# Fitting a minibinder to a glyoxalase-family protein

The surface covered by the binder is a largely hydrophobic stretch of strands, with a helical flank and loops that carry polar and charged side chains. It belongs to a glyoxalase/bleomycin resistance/dioxygenase family protein from Pseudomonadota. All structures and binding outcomes here are computed predictions, not assay measurements.

Target sequence: MKRFHLSIAVTDLQRSVNFYTTLFAAAPDVLKQDYAKWMLDDPRINFSLNKSERSNGVSHVGLQMDNMQELAAIQERLLLAGQVTVEQPDVECCYSRSSKTWVRDPDNVAWEAFVTHGDTTHYGTDFVLEESSAHSTESSGSHGCCKSEADASGPTRCCV

Starting binder: SSSSDDEWEDMQEFRKALRALSDITEKAAKSDDNDSDYEKLAEEFQKALNKAVKLFDKLFGDDS

Modelled complex:
Amino acid sequence: MKRFHLSIAVTDLQRSVNFYTTLFAAAPDVLKQDYAKWMLDDPRINFSLNKSERSNGVSHVGLQMDNMQELAAIQERLLLAGQVTVEQPDVECCYSRSSKTWVRDPDNVAWEAFVTHGDTTHYGTDFVLEESSAHSTESSGSHGCCKSEADASGPTRCCV
Amino acid sequence: SSSSDDEWEDMQEFRKALRALSDITEKAAKSDDNDSDYEKLAEEFQKALNKAVKLFDKLFGDDS
């Protein structure tokens, strides 16, 4: 059964952790210097915070899957629909090891379809997800995997 | 009741909920912790989050 994943970029991680701990009435399941995660049953969500130097808001959304067969099925559907995707087989990101497919929706929101293989002790390696549209507006949304390109700290990190 | 029309409407509501979550997060970053608006923003966030999760399950959930 697919689980909704929501990643929020925040400039003050500790303040936001305090806020969401109160809101969810639960401590985060993962808490690091630059990252926090709640795996909640009500609402049923994989909710994460990523520290950003200057962005506050939705960084990306995702489909957390149970197995590689489900991931392969989504990859095939996206390819048949002519979508441009980025594949990250068996990568370490956001203190987790996972296989991922990235695509942008028509609103330029980054979507992650992924299977988690296990936890790691390191944040991992990032990449930059290209935008689906290159029009000139200053209001562009999330551009990267885990964080928007508006983050001044360099390449966007991909987190689950 | 066409399934394609319903899915399009549900997707628009989902996108609206995501935009609300971003806006609320940005406003909360600018508020003082003792501000009464902060508590209202928390309530608005919870409502938008619950709506987003419900719509996600409807749009992408399994038949189980």

The binder has 64 residues and meets the target with two helices and their connecting loop. Mutations always refer to the binder. Each variant is compared with the parent sequence, meaning the best design so far.

## Helix 1 and the connecting loop

In silico, the affinity of R15N/D33W/F45M is on par with that of the parent sequence. Binder position 15 trades a salt bridge to target D107 for a hydrogen bond, and W33 gives up the salt bridge to target R15. On helix 2, M45 keeps target Y20 and L23 but exchanges F47 for F19. The two salt bridges appear dispensable, at least in this combination.

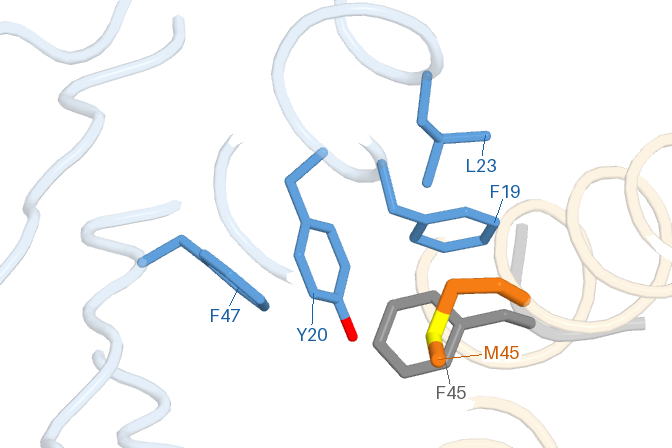
F45M beside target F19, Y20, L23 and F47, with the old side chain gray, the new one orange and target residues blue. These views use one predicted model apiece and draw its polar contacts as dashes; the discussion ignores those that don't recur across predictions.

Next to the parent sequence, R15H/D32K/D33P is predicted to bind better. Binder H15 hydrogen-bonds to target D105 and rests against D107, while M11 gains target W111 and L18 gains target V109. In the loop, K32 and P33 only graze target R15, so that salt bridge is again absent. A compact histidine may let helix 1 settle closer, though the loop mutations could also contribute. All three are carried forward.

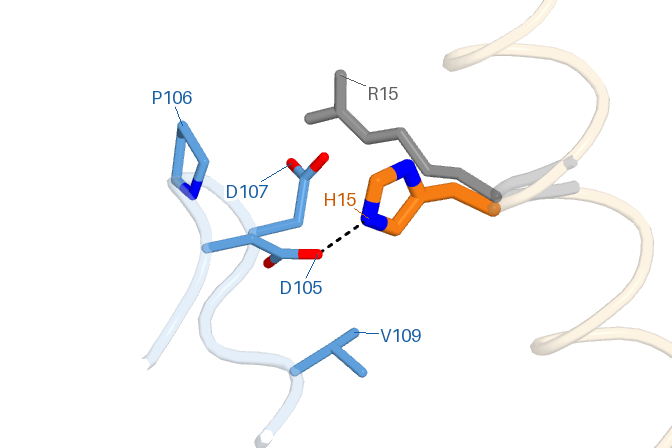
R15H with target D105, P106, D107 and V109.

T25Q/A28Q/F60V is predicted to preserve affinity. Binder Q25 adds hydrogen bonds to target S16, Y20 and N56, and Q28 reaches target F19. V60 retains the phenylalanine's partners, target L63 and W111, while binder M11 loses W111. Extra hydrogen bonds need not be a net gain, since polar groups must shed water to form them. The parent sequence stays.

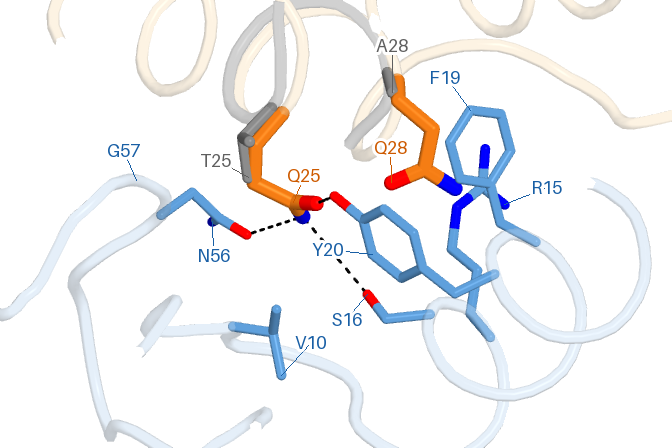
T25Q and A28Q among target V10, R15, S16, F19, Y20 and N56.

## The hydrophobic patch around target F4

E26D/A28E/F56L is predicted to weaken binding. Position 26 remains marginal, and E28 gains a salt bridge to target R15, although binder A29 loses its backbone hydrogen bond there. Binder F56, on helix 2, spans target K2, R3, F4, L63 and W111; leucine reaches only F4 and W111. The lost coverage plausibly outweighs the new charge pair.

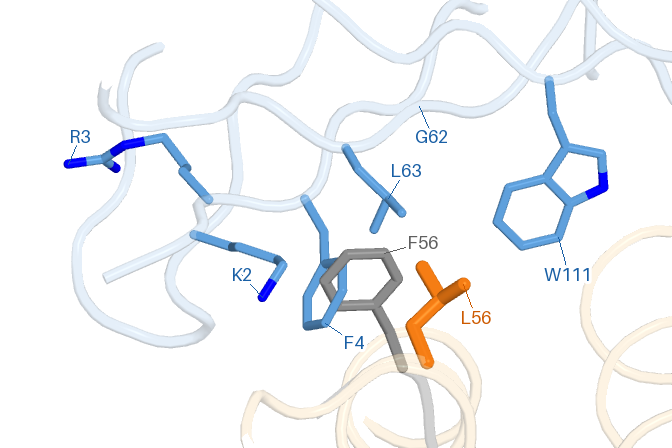
F56L with target K2, R3, F4, L63 and W111.

F14L/P33A/A52V is expected to bind much more weakly than the parent sequence. Binder F14, on helix 1, lies against both target F4 and W111, whereas leucine keeps only W111. V52 still meets target F4, and A33 has no lasting contact. Binder M11, L18 and T25 also lose contacts, suggesting that helix 1 sits differently.

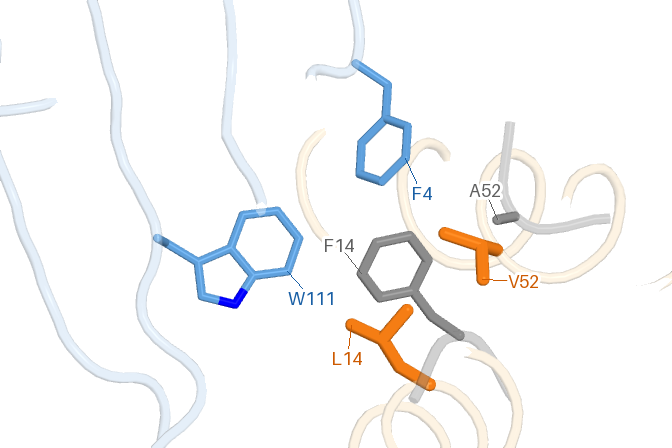
F14L and A52V beside target F4 and W111.

The computed affinity of F14L/F45Y/F60Y declines relative to the parent sequence. Again L14 misses target F4, and binder M11 and L18 lose contacts. Y45 hydrogen-bonds to target Y20 but leaves F47, while Y60 keeps target L63 and W111. The repeated pattern casts suspicion on F14L without isolating it.

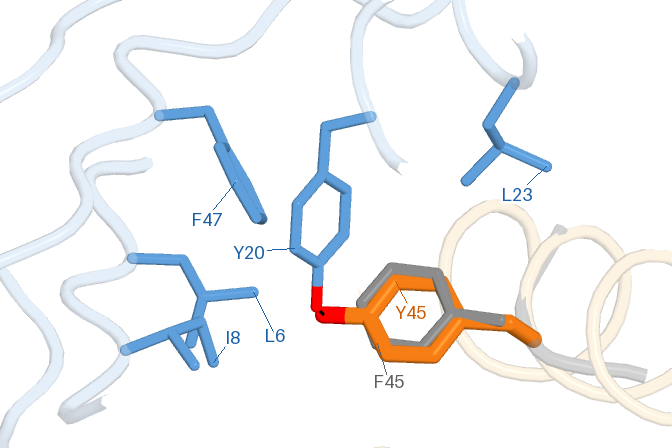
F45Y with target L6, I8, Y20, L23 and F47.

F14Y/L21K/E26A is predicted to bind far worse, and the model cannot place it reliably on the target. In the parent sequence, binder L21 lies at the edge of contact with target L6 and V58, and E26 only brushes target N56. Bringing a charge and a hydroxyl to hydrophobic surroundings could be costly, but there are no trustworthy new contacts to test that idea.

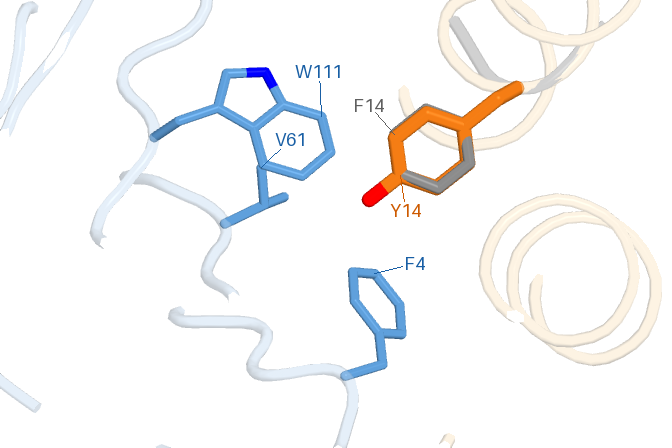
F14Y, laid onto the earlier design's pose, with target F4, V61 and W111.

L49W/F56M is predicted to reduce affinity sharply, also without a dependable binding position. Binder L49 normally nestles against target F24, P43 and I45 from helix 2. Tryptophan may be too bulky there, and methionine lacks the flat ring of F56. Either could be responsible.

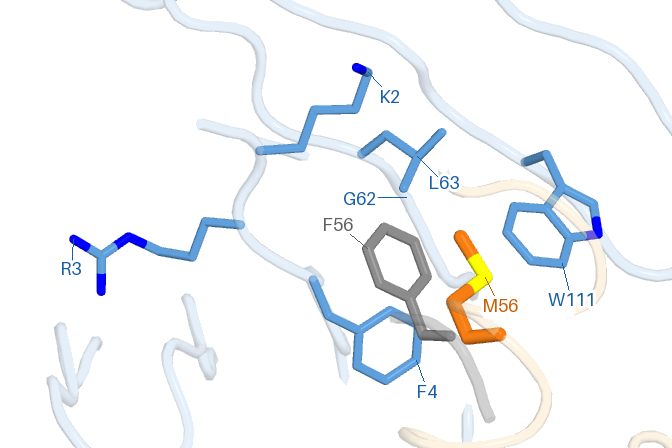
F56M with target K2, R3, F4, L63 and W111.

The calculation gives F14N/L49A much weaker predicted binding and leaves its placement uncertain. Both mutations shrink hydrophobic side chains, one facing target F4 and W111, the other target F24, P43 and I45. The likely cost is lost nonpolar burial on both helices at once.

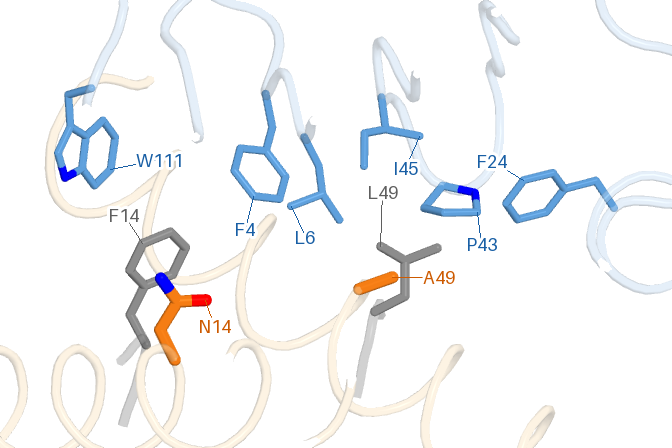
L49A and F14N, laid onto the earlier design's pose, with target F4, F24, P43, I45 and W111.

## The target's helical flank

A29Y/S31W/Q46W is expected to bind more weakly than the parent sequence. Binder Y29 reaches target D12, W31 trades a backbone hydrogen bond to target R15 for contact with F19, and W46 spreads from target L23 onto F24 and P43. However, binder A42 loses target F19 and L49 loses target F24. The new rings seem to displace existing packing.

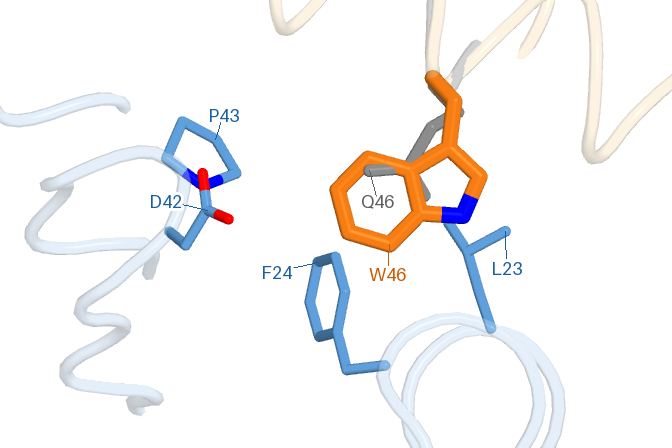
Q46W with target L23, F24, D42 and P43.

In silico, S22G/A29I/P33R lowers affinity. Binder S22, on helix 1, touches target G57 and hydrogen-bonds to the backbone of V58; glycine loses that bond and is also a poor helix former. I29 exchanges its backbone hydrogen bond to target R15 for contact with N56, and R33 finds no stable partner. Loss of these polar anchors may explain the decline.

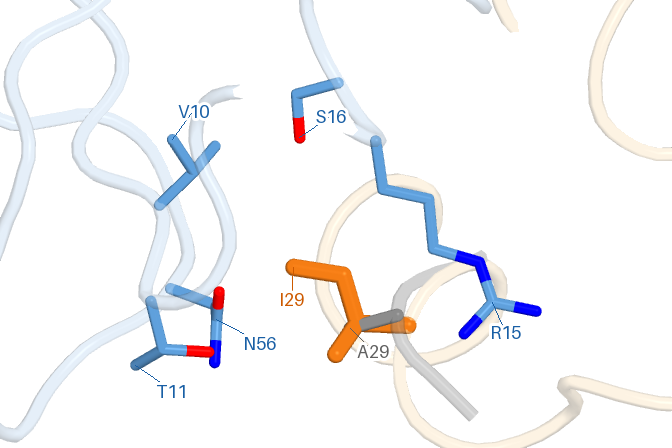
A29I with target V10, T11, R15, S16 and N56.

## Across the target's strands

Next to the parent sequence, L21F/V53R/F56W is expected to bind far worse. F21 gains firmer contact with target L6 and V58. On helix 2, R53 keeps target P43 but abandons F4 and I45, and W56 loses target K2 and W111. A long, charged arginine seems a poor substitute for valine in this nonpolar spot, although the other mutations may share the cost.

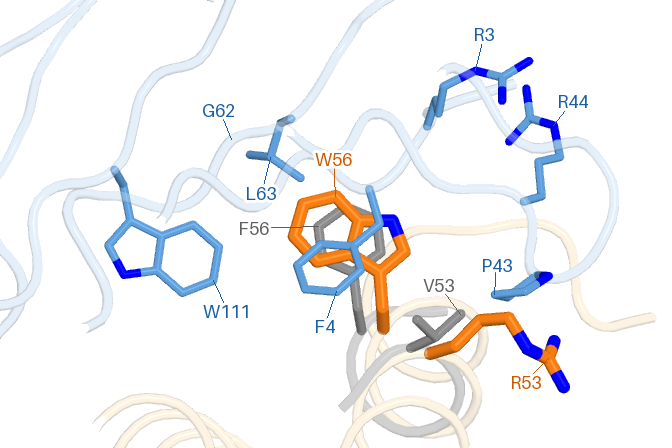
F56W and V53R with target R3, F4, P43, L63 and W111.

S22G/F56L is predicted to reduce affinity greatly. G22 again lacks the hydrogen bond to target V58, and L56 now reaches only target F4 and L63. Each mutation has appeared in a variant with a milder decline, so loosening both helices together may compound the effect.

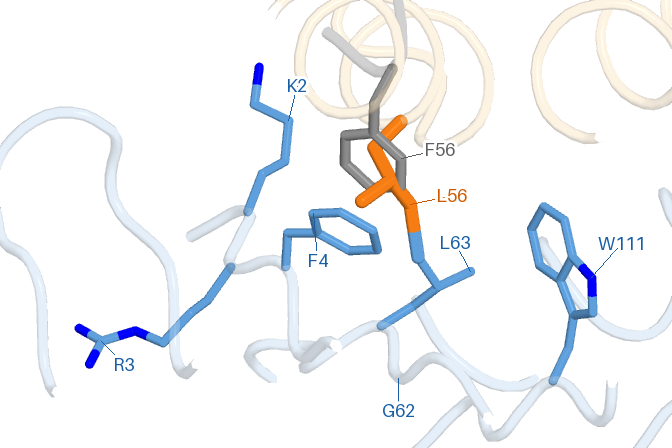
F56L beside target K2, R3, F4, L63 and W111.

F14W/A42M/F56A is predicted to weaken binding. W14 keeps target F4 and W111 and adds V61, and M42 extends from target F19 to T22. A56 retains only target F4. The two larger side chains may partly offset the missing ring, which would explain why the decline is no steeper.

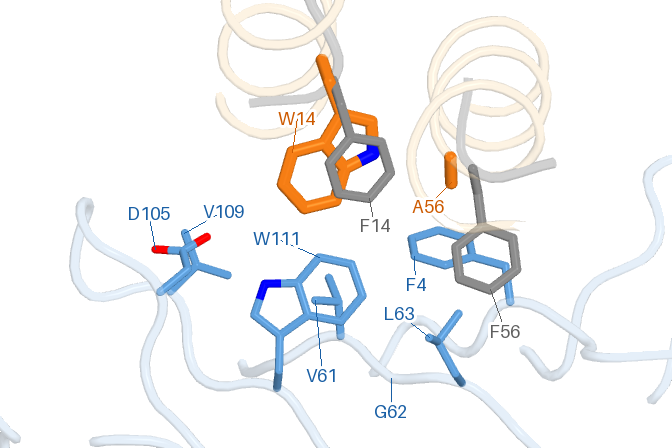
F56A and F14W with target F4, V61, L63, V109 and W111.

F14Y/A42E/L49M is expected to bind far more weakly than the parent sequence. Each new side chain keeps its predecessor's partners, although binder H15 loses its packing against target D107 and F56 loses target W111. The contacts explain little of so large a drop. One possibility is the cost of placing a hydroxyl near target F4 and a carboxylate against target F19.

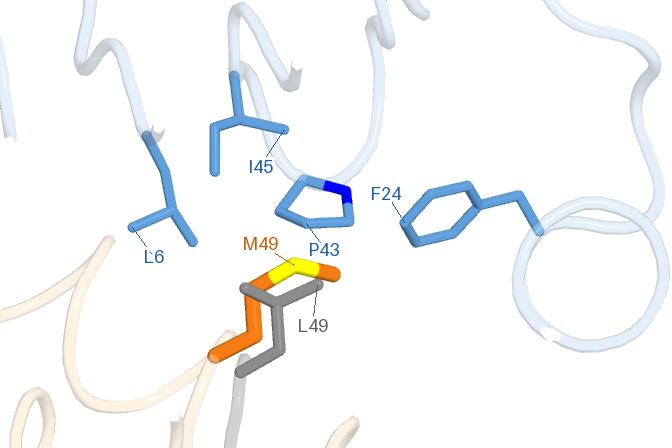
L49M with target L6, F24, P43 and I45.

## The margins of both helices

In silico, A42M/G61N improves affinity over the parent sequence. Binder M42 again covers target F19 and T22, this time with F14 and F56 intact. Where G61 had no lasting contact, N61 lies against target M1 and K2 and hydrogen-bonds to the K2 backbone. Both plausibly help by extending the interface along helix 2, and both are carried forward.

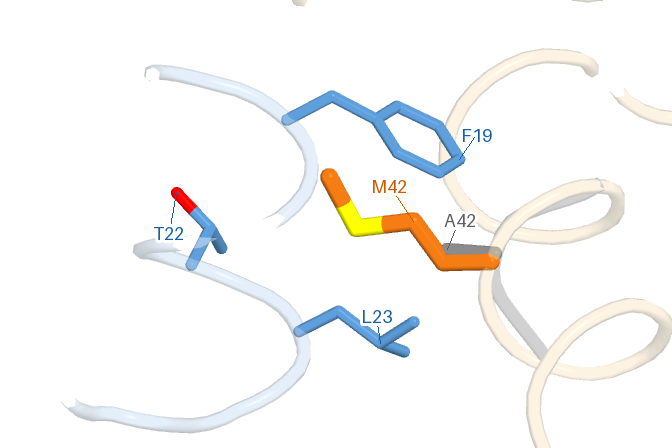
A42M with target F19, T22 and L23.

S22T/S31T/N50R is predicted to bind better than this new parent sequence. Binder T22 keeps the hydrogen bond to the target V58 backbone and adds contact with G57, while T31 preserves the backbone hydrogen bond to target R15. N50 hardly reached target P43; R50 rests against it and forms a salt bridge with target D42. The gain may come from adding contacts while preserving the polar anchors. All three mutations are kept.

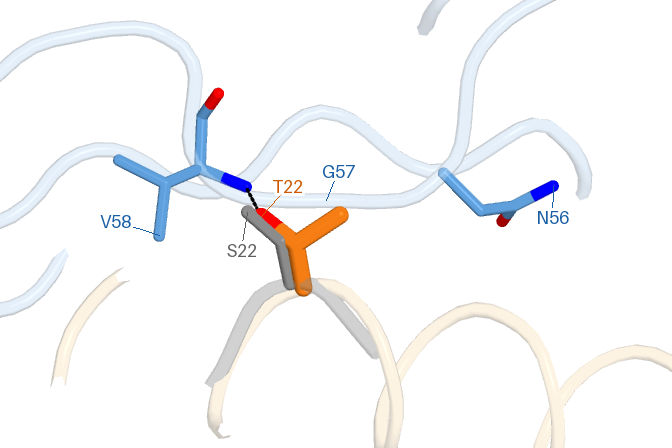
S22T with target N56, G57 and V58.

L21P/E26R/F56Y is predicted to reduce affinity sharply. R26 gains a hydrogen bond to the target N56 backbone, and Y56 gains one to the target R3 backbone but loses W111. P21 remains marginal to the interface, yet proline interrupts a helix's own hydrogen bonding. Binder H15 and L18 both lose target V109, consistent with a disturbed helix 1.

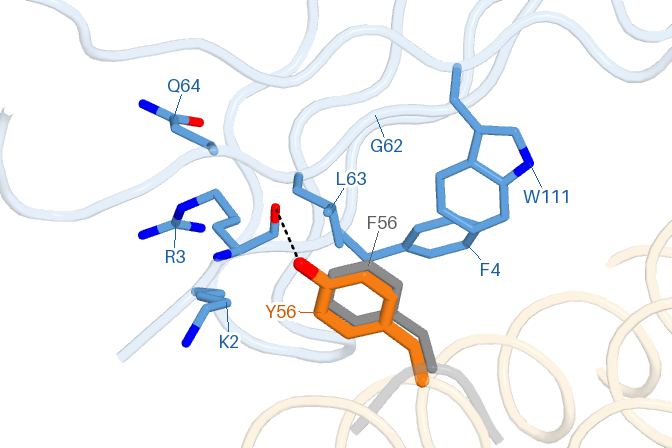
F56Y with target K2, R3, F4, L63 and W111.

## The complete interface

The best design carries R15H/S22T/S31T/D32K/D33P/A42M/N50R/G61N. It is predicted to bind far better than the starting binder, with a confidently modelled interface.

Final binder: SSSSDDEWEDMQEFHKALRALTDITEKAAKTKPNDSDYEKLMEEFQKALRKAVKLFDKLFNDDS

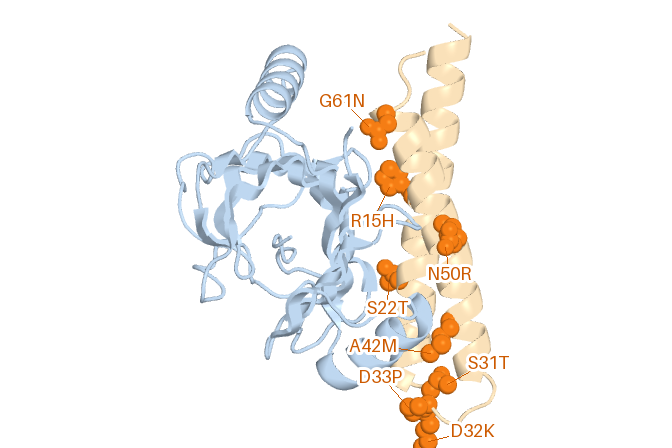
The final complex, with the target pale blue, the binder pale orange and side chains that differ from the start shown as orange spheres.

The predictions favor a hydrophobic center with well-fitted side chains. Binder F14 and F56 cover target F4 and W111, while L49 and V53 fill the surface around target P43 and I45. Every variant that alters one of these positions is predicted to bind worse, as is every variant altering binder L21, though always with other mutations present. Binder positions 45 and 60 appear more tolerant, accepting methionine and valine respectively.

Around that center, the predictions favor histidine at binder position 15 near target D105 and D107, a small hydroxyl-bearing residue at 22 for the target V58 backbone, and intact backbone hydrogen bonds from binder 28, 29 and 31 to target R15. On helix 2 they favor methionine at 42 over target F19, arginine at 50 beside target D42, and asparagine at 61 by the target's N-terminus. They argue against charges on the hydrophobic face, glycine or proline within helix 1, and bulky additions that disturb existing packing.